The target is a bacterial DUF5615 domain-containing protein.

Target sequence: MPHTVYLDDCSDDNLLIARIKQAGHDVISPRGIGTAGIDDRDHLEYAARHRLVLLTHNPQDFIDLHELWKMHERQHSGILLVYRDNNPSKDMTAADIVEALEKLLASGLPIENTVNTLNHWR

Starting nanobody, numbered sequentially rather than by an antibody scheme: QVKLEESGGGLVQAGRSLRLSCAASEHNFSTYTMGWFRQAPGKERESVAVIFSRSGRISYADSVKGRFTISRDNAKKTLYLQMNSLKPEDTAVYYCAAVSILYGEPASWGQGTQVTVSS

Modelled complex:
């Protein structure tokens, strides 16, 4: 099923955007809608309000937000984490990210209100 | 499901201090993000202070920064809130809350402890 992916600032990369579109998913970038440079909290609020799945290369900040939101009984449409080691031989490429996303979506697992680490879906 | 019991509330004069405790029942206490929330009559419940289990970051509401200190003792499975320089505006029921990303459950809450600050 198609999903609309919202990228945070650290994930707002033209190659990643192109690969997500080529895979048949809609994608929204902060540069494209005027949210570039806002706080991580505000990115998550935007994604949740518009029912977008958030993808980030800043895992810890969004894990903290997810836990805080659960304490406030707030809901979101899903958070996708990508961890980096700053090592090109180990880090996920845009193609790797899209392949992992496709595997996660094909699994049938619920995405809403969950946090998923795409590295585990390689 | 973690069970939480708050204690240490009471009536106190403005400018004085109180220390709240929250005892937890769970062996994996250190995996929980925990915090103190408060609710004054007629107001929405608000976050006071939170310790994030994975990052170790601590977040405070602006209204309590510099006066309140959150801490935890994993060996005693207890969360604390040291409240100094108390003001009448701090009057509220204080709740302890816990959540972990490792579990898909909603946050767990204590029953609350009343703090009343007289002028």
């Amino acid at each position: 099923m198609p999903h609309t992916v919202y990228l945070d600032d650290c994930s707002d990369d033209n190659l990643l955007i192109a690969r997500i579109k080529q895979a048949g998913h809609d994608v929204i970038s902060p540069r494209g809608i005027g949210t570039a440079g806002i706080d991580d909290r505000d990115h998550l609020e935007y994604a949740a309000r518009h029912r977008l799945v958030l993808l980030t290369h800043n895992p810890q900040d969004f894990i903290d937000l997810h836990e805080l939101w659960k304490m406030h009984e707030r809901q979101h449409s899903g958070i996708l984490l990508v961890y980096r080691d700053n090592n090109p031989s180990k880090d996920m490429t845009a193609a790797d990210i899209v392949e992992a996303l496709e595997k996660l979506l094909a699994s049938g697992l619920p995405i809403e209100n969950t946090v998923n680490t795409l590295n585990h879906w390689r | 499901q973690v069970k939480l019991e708050e204690s240490g509330g009471g009536l106190v004069q403005a400018g004085r201090s109180l220390r709240l405790s929250c005892a937890a029942s769970e062996h994996n206490f250190s995996t929980y993000t925990m915090g103190w929330f408060r609710q004054a009559p007629g107001k929405e419940r608000e976050s006071v202070a939170v310790i994030f289990s994975r990052s170790g970051r601590i977040s405070y509401a602006d209204s309590v920064k510099g006066r309140f200190t959150i801490s935890r003792d994993n060996a005693k499975k207890t969360l604390y809130l040291q409240m100094n320089s108390l003001k009448p505006e701090d009057t509220a029921v204080y709740y302890c809350a816990a959540v972990s990303i490792l579990y898909g459950e909603p946050a767990s809450w204590g029953q609350g402890t009343q703090v009343t600050v007289s002028s």

All structures and effects on binding here come from computational predictions of the interface, not from measurements.

## Step 1: Position 53

What does Ser53Arg, in the nanobody's CDR2 loop, do to the starting design, our first reference?

Predicted binding is greatly reduced. Ser53 makes no steady target contact, yet with arginine the complex cannot be modelled reliably. The long, charged side chain may simply not fit, and serine stays.

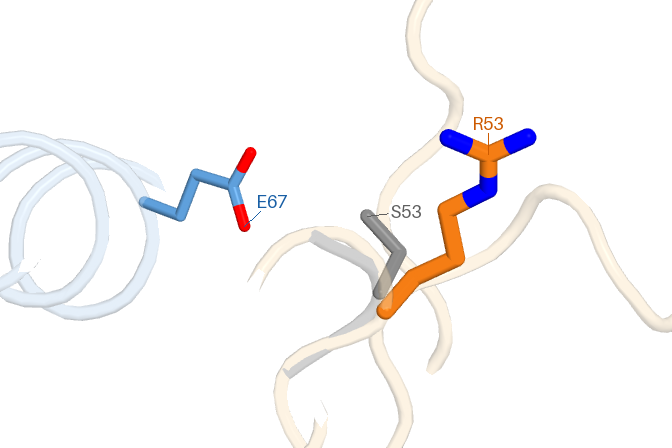
Ser53Arg near target Glu67, with the old side chain gray, the new one orange and the target blue. Dashes in these pictures mark polar contacts in a single prediction; a bond that most other predictions lack is treated as absent in the text.

## Step 2: CDR2 and position 107

How does the nanobody fare with Phe52His, Arg54Glu and Ser55Gln in CDR2, plus Ala107Glu in CDR3?

It is expected to be a much weaker binder. In the reference, Phe52 rests against target Asp64 and Leu68, Arg54 grazes Gln60 and Ile63, Ser55 hydrogen-bonds to Asp64, and Ala107 meets Met71. The variant has no dependable arrangement on the target. Added negative charge may suit this acidic surface poorly, but no single substitution can be blamed, and none is kept.

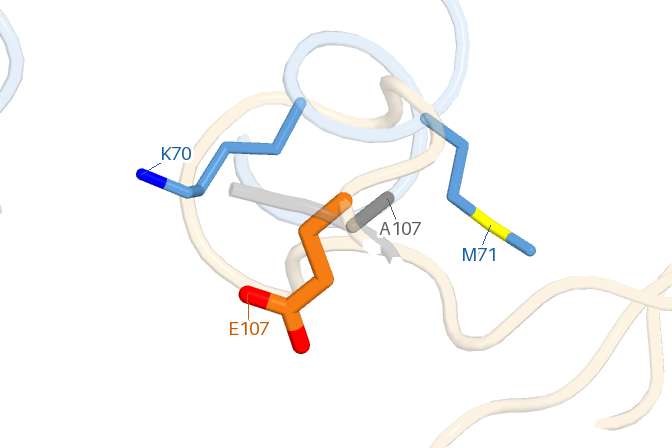
Ala107Glu by target Lys70 and Met71, with the variant laid onto the earlier design's pose.

## Step 3: Position 33

What follows from Thr33His in CDR1?

This is predicted to weaken binding sharply. Thr33 lies against target Glu67 and hydrogen-bonds to it, while the histidine variant cannot be placed with confidence. A ring is probably too large to stand in for the compact hydroxyl side chain, so threonine remains.

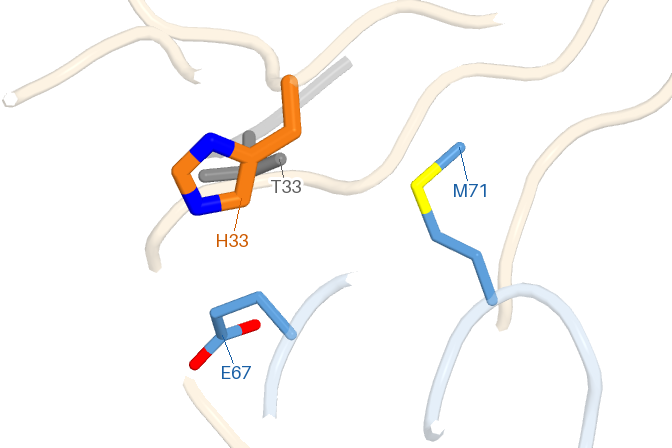
Thr33His beside target Glu67 and Met71.

## Step 4: Position 98

How does Ala98Val in CDR3 affect the design?

It is predicted to bind far worse. Ala98 only brushes target Met71, and valine leaves the binding geometry uncertain. The contacts do not explain this, though a branched side chain might crowd the base of the loop. The reference stands.

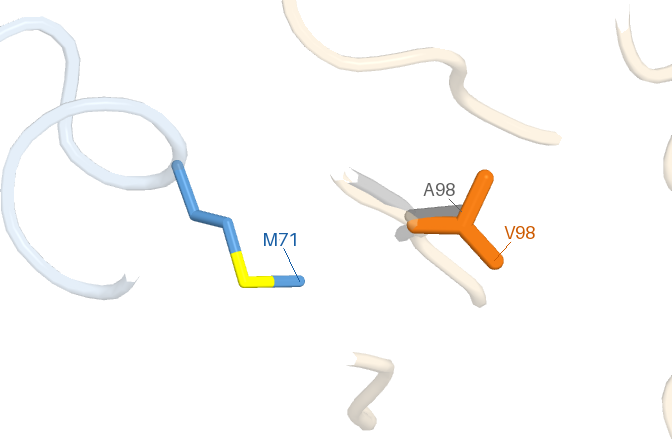
Ala98Val near target Met71.

## Step 5: Position 54 and CDR3

What happens when Arg54Asn in CDR2 accompanies Val99Ala, Ile101Val and Tyr103Glu in CDR3?

Predicted binding is improved, and this design becomes the reference. Where Arg54 hardly reached the target, Asn54 packs against its Gln60 and Ile63, makes backbone hydrogen bonds with Gln60 and Asp64, and forms further hydrogen bonds to Asp64 and Glu67.

Though smaller, Ala99 still touches target Glu67, Lys70 and Met71, and Val101 keeps Ile63, His66, Glu67 and Val115. Glu103 makes a backbone hydrogen bond with target Lys70, where tyrosine had no steady contact. The nanobody's Ser100 and Ala107 also gain contact with Lys70, and its Ser55 adds a backbone bond with Asp64. Shorter side chains may let the loops settle closer, but the credit belongs to the set.

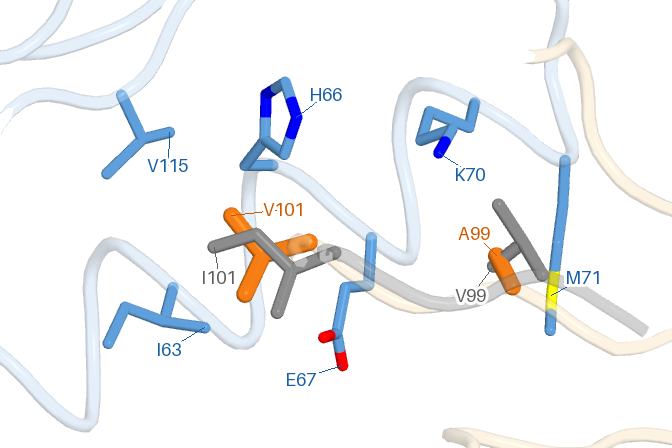
Ile101Val and Val99Ala among target Ile63, His66, Glu67, Lys70, Met71 and Val115.

## Step 6: Position 57

What is the effect of Arg57Ser in CDR2?

Predicted binding is essentially unchanged. Arg57 forms salt bridges with target Asp61 and Asp64, whereas serine makes no lasting contact. The bridges apparently add little, perhaps because water competes for these charges. The reference keeps arginine.

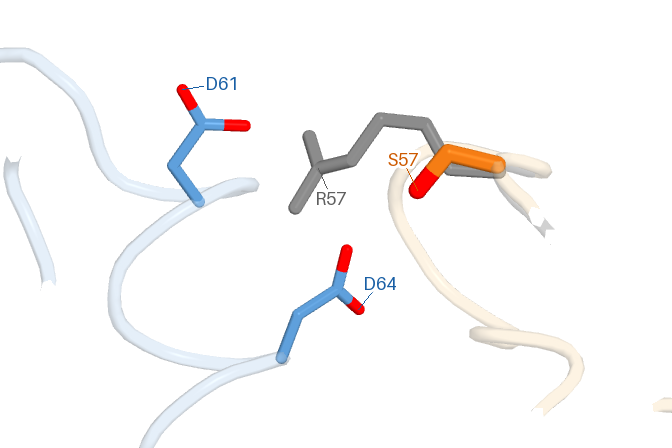
Arg57Ser beside target Asp61 and Asp64.

## Step 7: Position 105

How does the design respond to Glu105Leu in CDR3?

The substitution is expected to help and is carried forward. Both residues make the same backbone hydrogen bond with target Lys70, so the contacts do not account for the gain. Removing a negative charge near an acidic target is one possible reason.

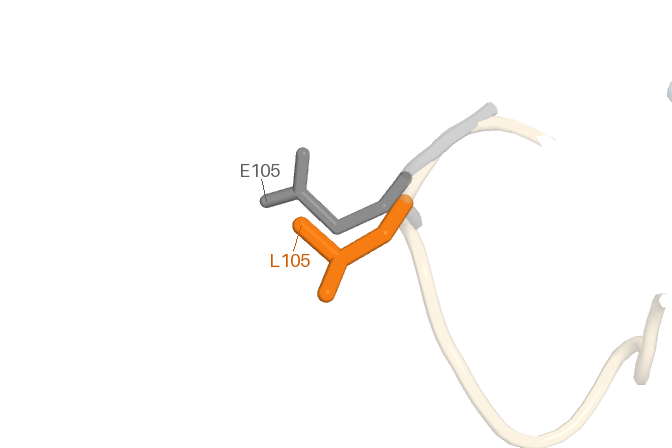
Glu105Leu, with no target residue close enough to be drawn.

## Step 8: Position 33

What does Thr33Ile do in CDR1?

It is expected to hurt badly and is discarded. Isoleucine is branched like threonine, but is larger and cannot hydrogen-bond to target Glu67, and no trustworthy complex emerges. Together with histidine, this suggests the site needs a side chain that is both small and polar.

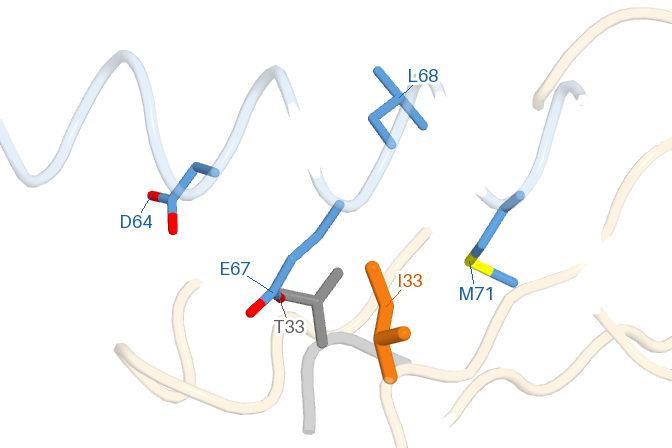
Thr33Ile among target Asp64, Glu67, Leu68 and Met71.

## Step 9: Position 100

Where does Ser100Arg in CDR3 leave the design?

Predicted binding is much reduced. Ser100 makes a backbone hydrogen bond with target Lys70, while the arginine variant finds no clear seat on the target. Serine, which stays, may support a loop shape that arginine does not.

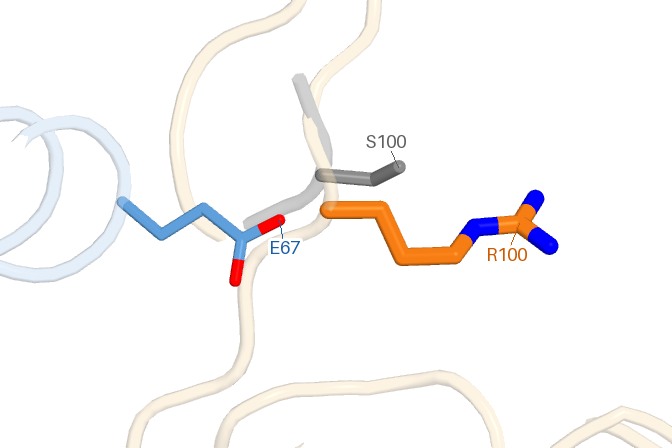
Ser100Arg near target Glu67.

## Step 10: Position 57 and CDR3

What comes of Arg57Tyr in CDR2 with Ala97Phe, Ser100Tyr and Pro106Gln in CDR3?

The result is expected to be a far weaker binder and is set aside. In the reference, Arg57 pairs with target Asp61 and Asp64, Ala97 touches Met71, Ser100 bonds through the backbone with Lys70, and Pro106 skims that lysine. The variant's placement is unresolved. Three new aromatic rings could crowd the interface, and losing proline could loosen the loop, but these effects cannot be separated.

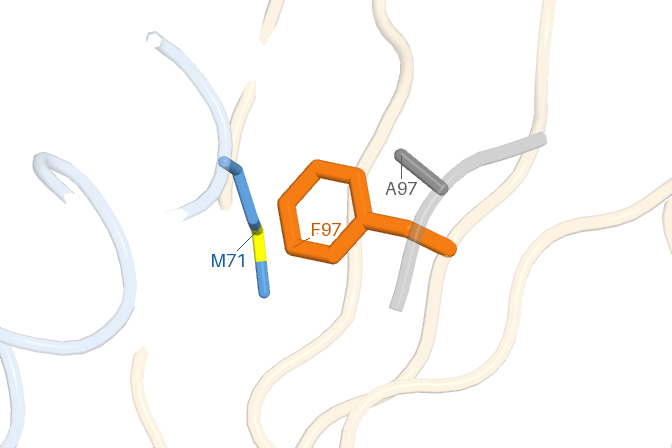
Ala97Phe beside target Met71.

## Step 11: Position 33 and CDR3

How does Thr33Ile in CDR1 behave alongside Ala98Ser, Val101Leu and Leu105Arg in CDR3?

This combination is predicted to bind much worse and is dropped. Without a reliable model, nothing shows whether the old contacts survive: Thr33 with target Glu67, Ala98 lightly with Met71, Val101 with the patch around Ile63, and Leu105 with Lys70. Thr33Ile alone could explain the loss, so the other three cannot be judged.

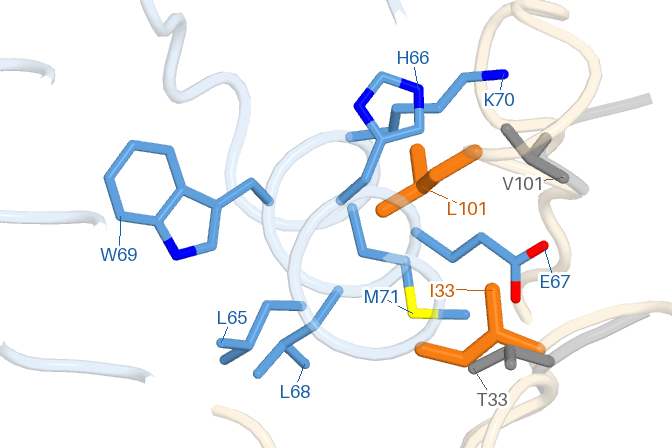
Val101Leu and Thr33Ile by target residues Leu65 through Met71, with the variant laid onto the earlier design's pose.

## Step 12: Position 107

What is the outcome of Ala107Asn in CDR3?

It is predicted to weaken binding, so alanine stays. Ala107 packs against target Lys70 and Met71, whereas asparagine hydrogen-bonds to their backbone. The nanobody's Ser47, Val50 and Phe52 gain contacts with target His72, Met71 and Glu67, respectively, but its Asn54 loses Gln60 and the backbone bond with Asp64. The larger residue seems to shift the nanobody at CDR2's expense.

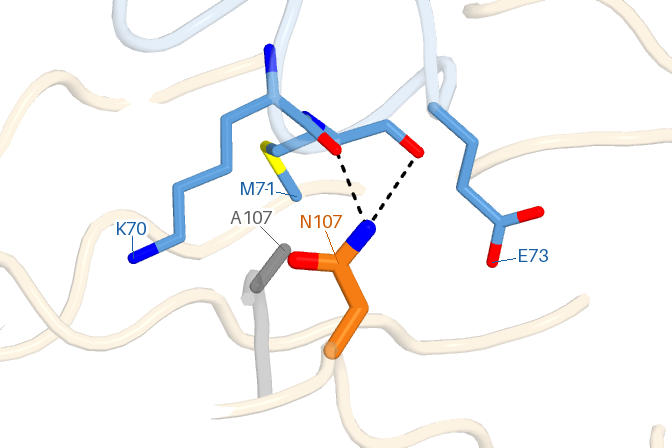
Ala107Asn beside target Lys70, Met71 and Glu73.

## Step 13: Position 53

What does Ser53Ala in CDR2 bring?

It is predicted to strengthen binding and enters the reference. Ser53 by now hydrogen-bonds to target Glu67, while alanine only grazes Asp64 and Glu67. A lost bond does not explain a gain, but the nanobody's Thr33 and Asn54 already bond to that glutamate. Given the arginine result, small size may matter more here than polarity.

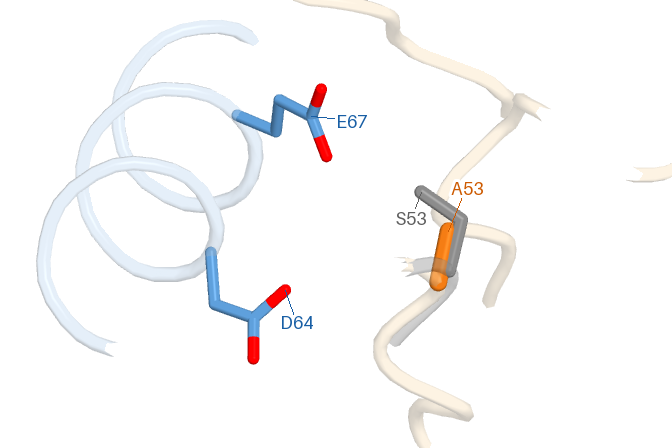
Ser53Ala near target Asp64 and Glu67.

## Step 14: Position 107

How does Ala107Val in CDR3 compare with the reference?

It is expected to be a much weaker binder and is not kept. Valine touches target Lys70 and Met71 just as alanine does, but the nanobody's Asn54 loses its packing against Gln60 and Asp64 and its backbone bond with Asp64. As with asparagine, extra bulk here appears to loosen CDR2.

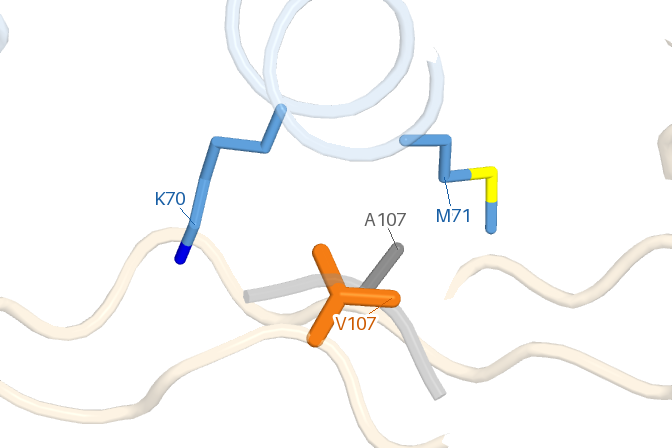
Ala107Val against target Lys70 and Met71.

## Step 15: Position 105

What difference does Leu105Tyr make in CDR3?

Predicted binding stays about the same, and leucine is retained. Tyrosine trades the backbone hydrogen bond with target Lys70 for packing against Lys70 and Asn113 and a hydrogen bond to the backbone of Arg74. The position seems to accept either large, uncharged residue.

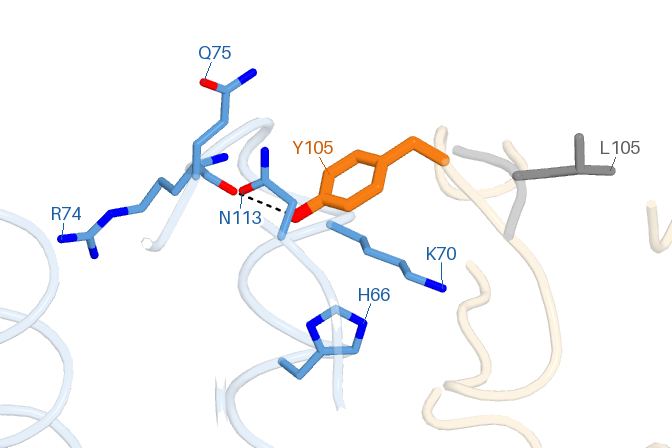
Leu105Tyr among target His66, Lys70, Arg74, Gln75 and Asn113.

## Step 16: CDR2 and CDR3

What results from Phe52Arg and Asn54His in CDR2 with Ala99Leu and Ser100Gln in CDR3?

Together they are expected to hurt severely, and none is adopted. They replace Phe52's packing on target Asp64 and Leu68, Asn54's hydrogen-bond network, Ala99's fit against Glu67, Lys70 and Met71, and the serine bonded to Lys70. No convincing complex forms in the prediction, and any of the four could be responsible.

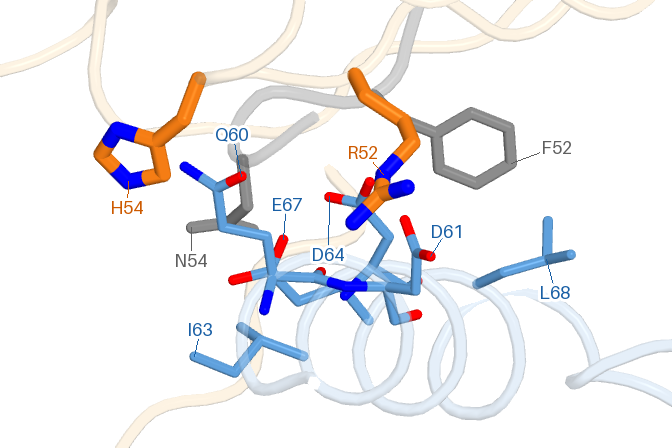
Asn54His and Phe52Arg by target Gln60, Asp61, Ile63, Asp64, Glu67 and Leu68, with the variant laid onto the earlier design's pose.

## Step 17: Position 100

How does the nanobody do with Ser100Ala in CDR3?

It is predicted to bind far worse, so serine remains. Alanine could in principle keep the backbone hydrogen bond with target Lys70, yet the variant cannot be positioned reliably. Since both larger and smaller replacements fare badly, serine's hydroxyl may help shape the loop, although the target contacts do not show this.

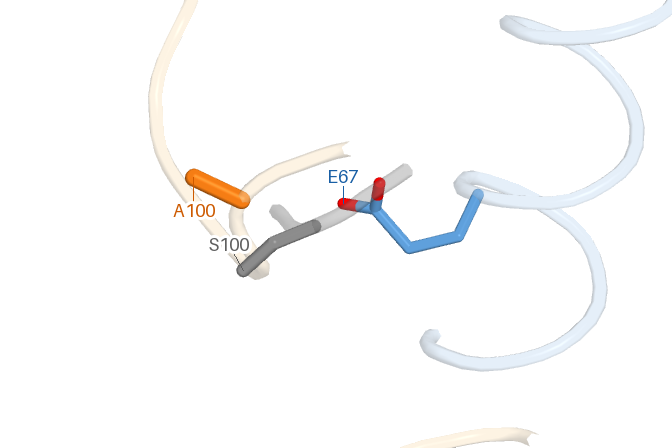
Ser100Ala near target Glu67.

## What the target wants

The best design comes from step 13 and carries Ser53Ala, Arg54Asn, Val99Ala, Ile101Val, Tyr103Glu and Glu105Leu. It has a confidently modelled interface and is predicted to bind far better than the start.

Final sequence: QVKLEESGGGLVQAGRSLRLSCAASEHNFSTYTMGWFRQAPGKERESVAVIFANSGRISYADSVKGRFTISRDNAKKTLYLQMNSLKPEDTAVYYCAAASVLEGLPASWGQGTQVTVSS

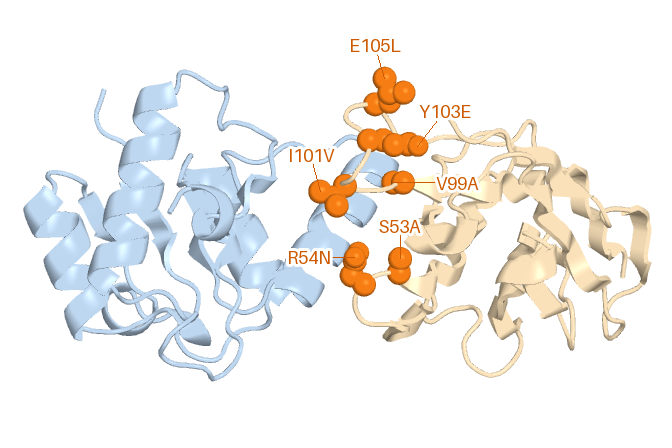
The whole final complex, with the target pale blue, the nanobody pale orange and side chains that differ from the start as orange spheres.

The predictions favor a close fit along the target's helical surface from Gln60 to His72. Its acidic Asp64 and Glu67 suit compact hydrogen-bonding partners, supplied by the nanobody's Thr33, Asn54 and Ser55, with a small Ala53 alongside. Salt bridges from Arg57 appear optional.

Nonpolar nanobody residues provide the packing. Phe52 covers target Leu68, Val101 meets Ile63, His66 and Val115, and Ala97, Ala99 and Ala107 join framework Phe37 and Trp109 around Met71. Target Lys70 takes backbone hydrogen bonds with nanobody positions 100, 103 and 105, with serine preferred at 100 and a large, uncharged residue at 105.

The predictions argue against added bulk at nanobody positions 33, 53, 98 and 107, against replacing Ser100, and against new contacts that come at the cost of Asn54's hold on the target.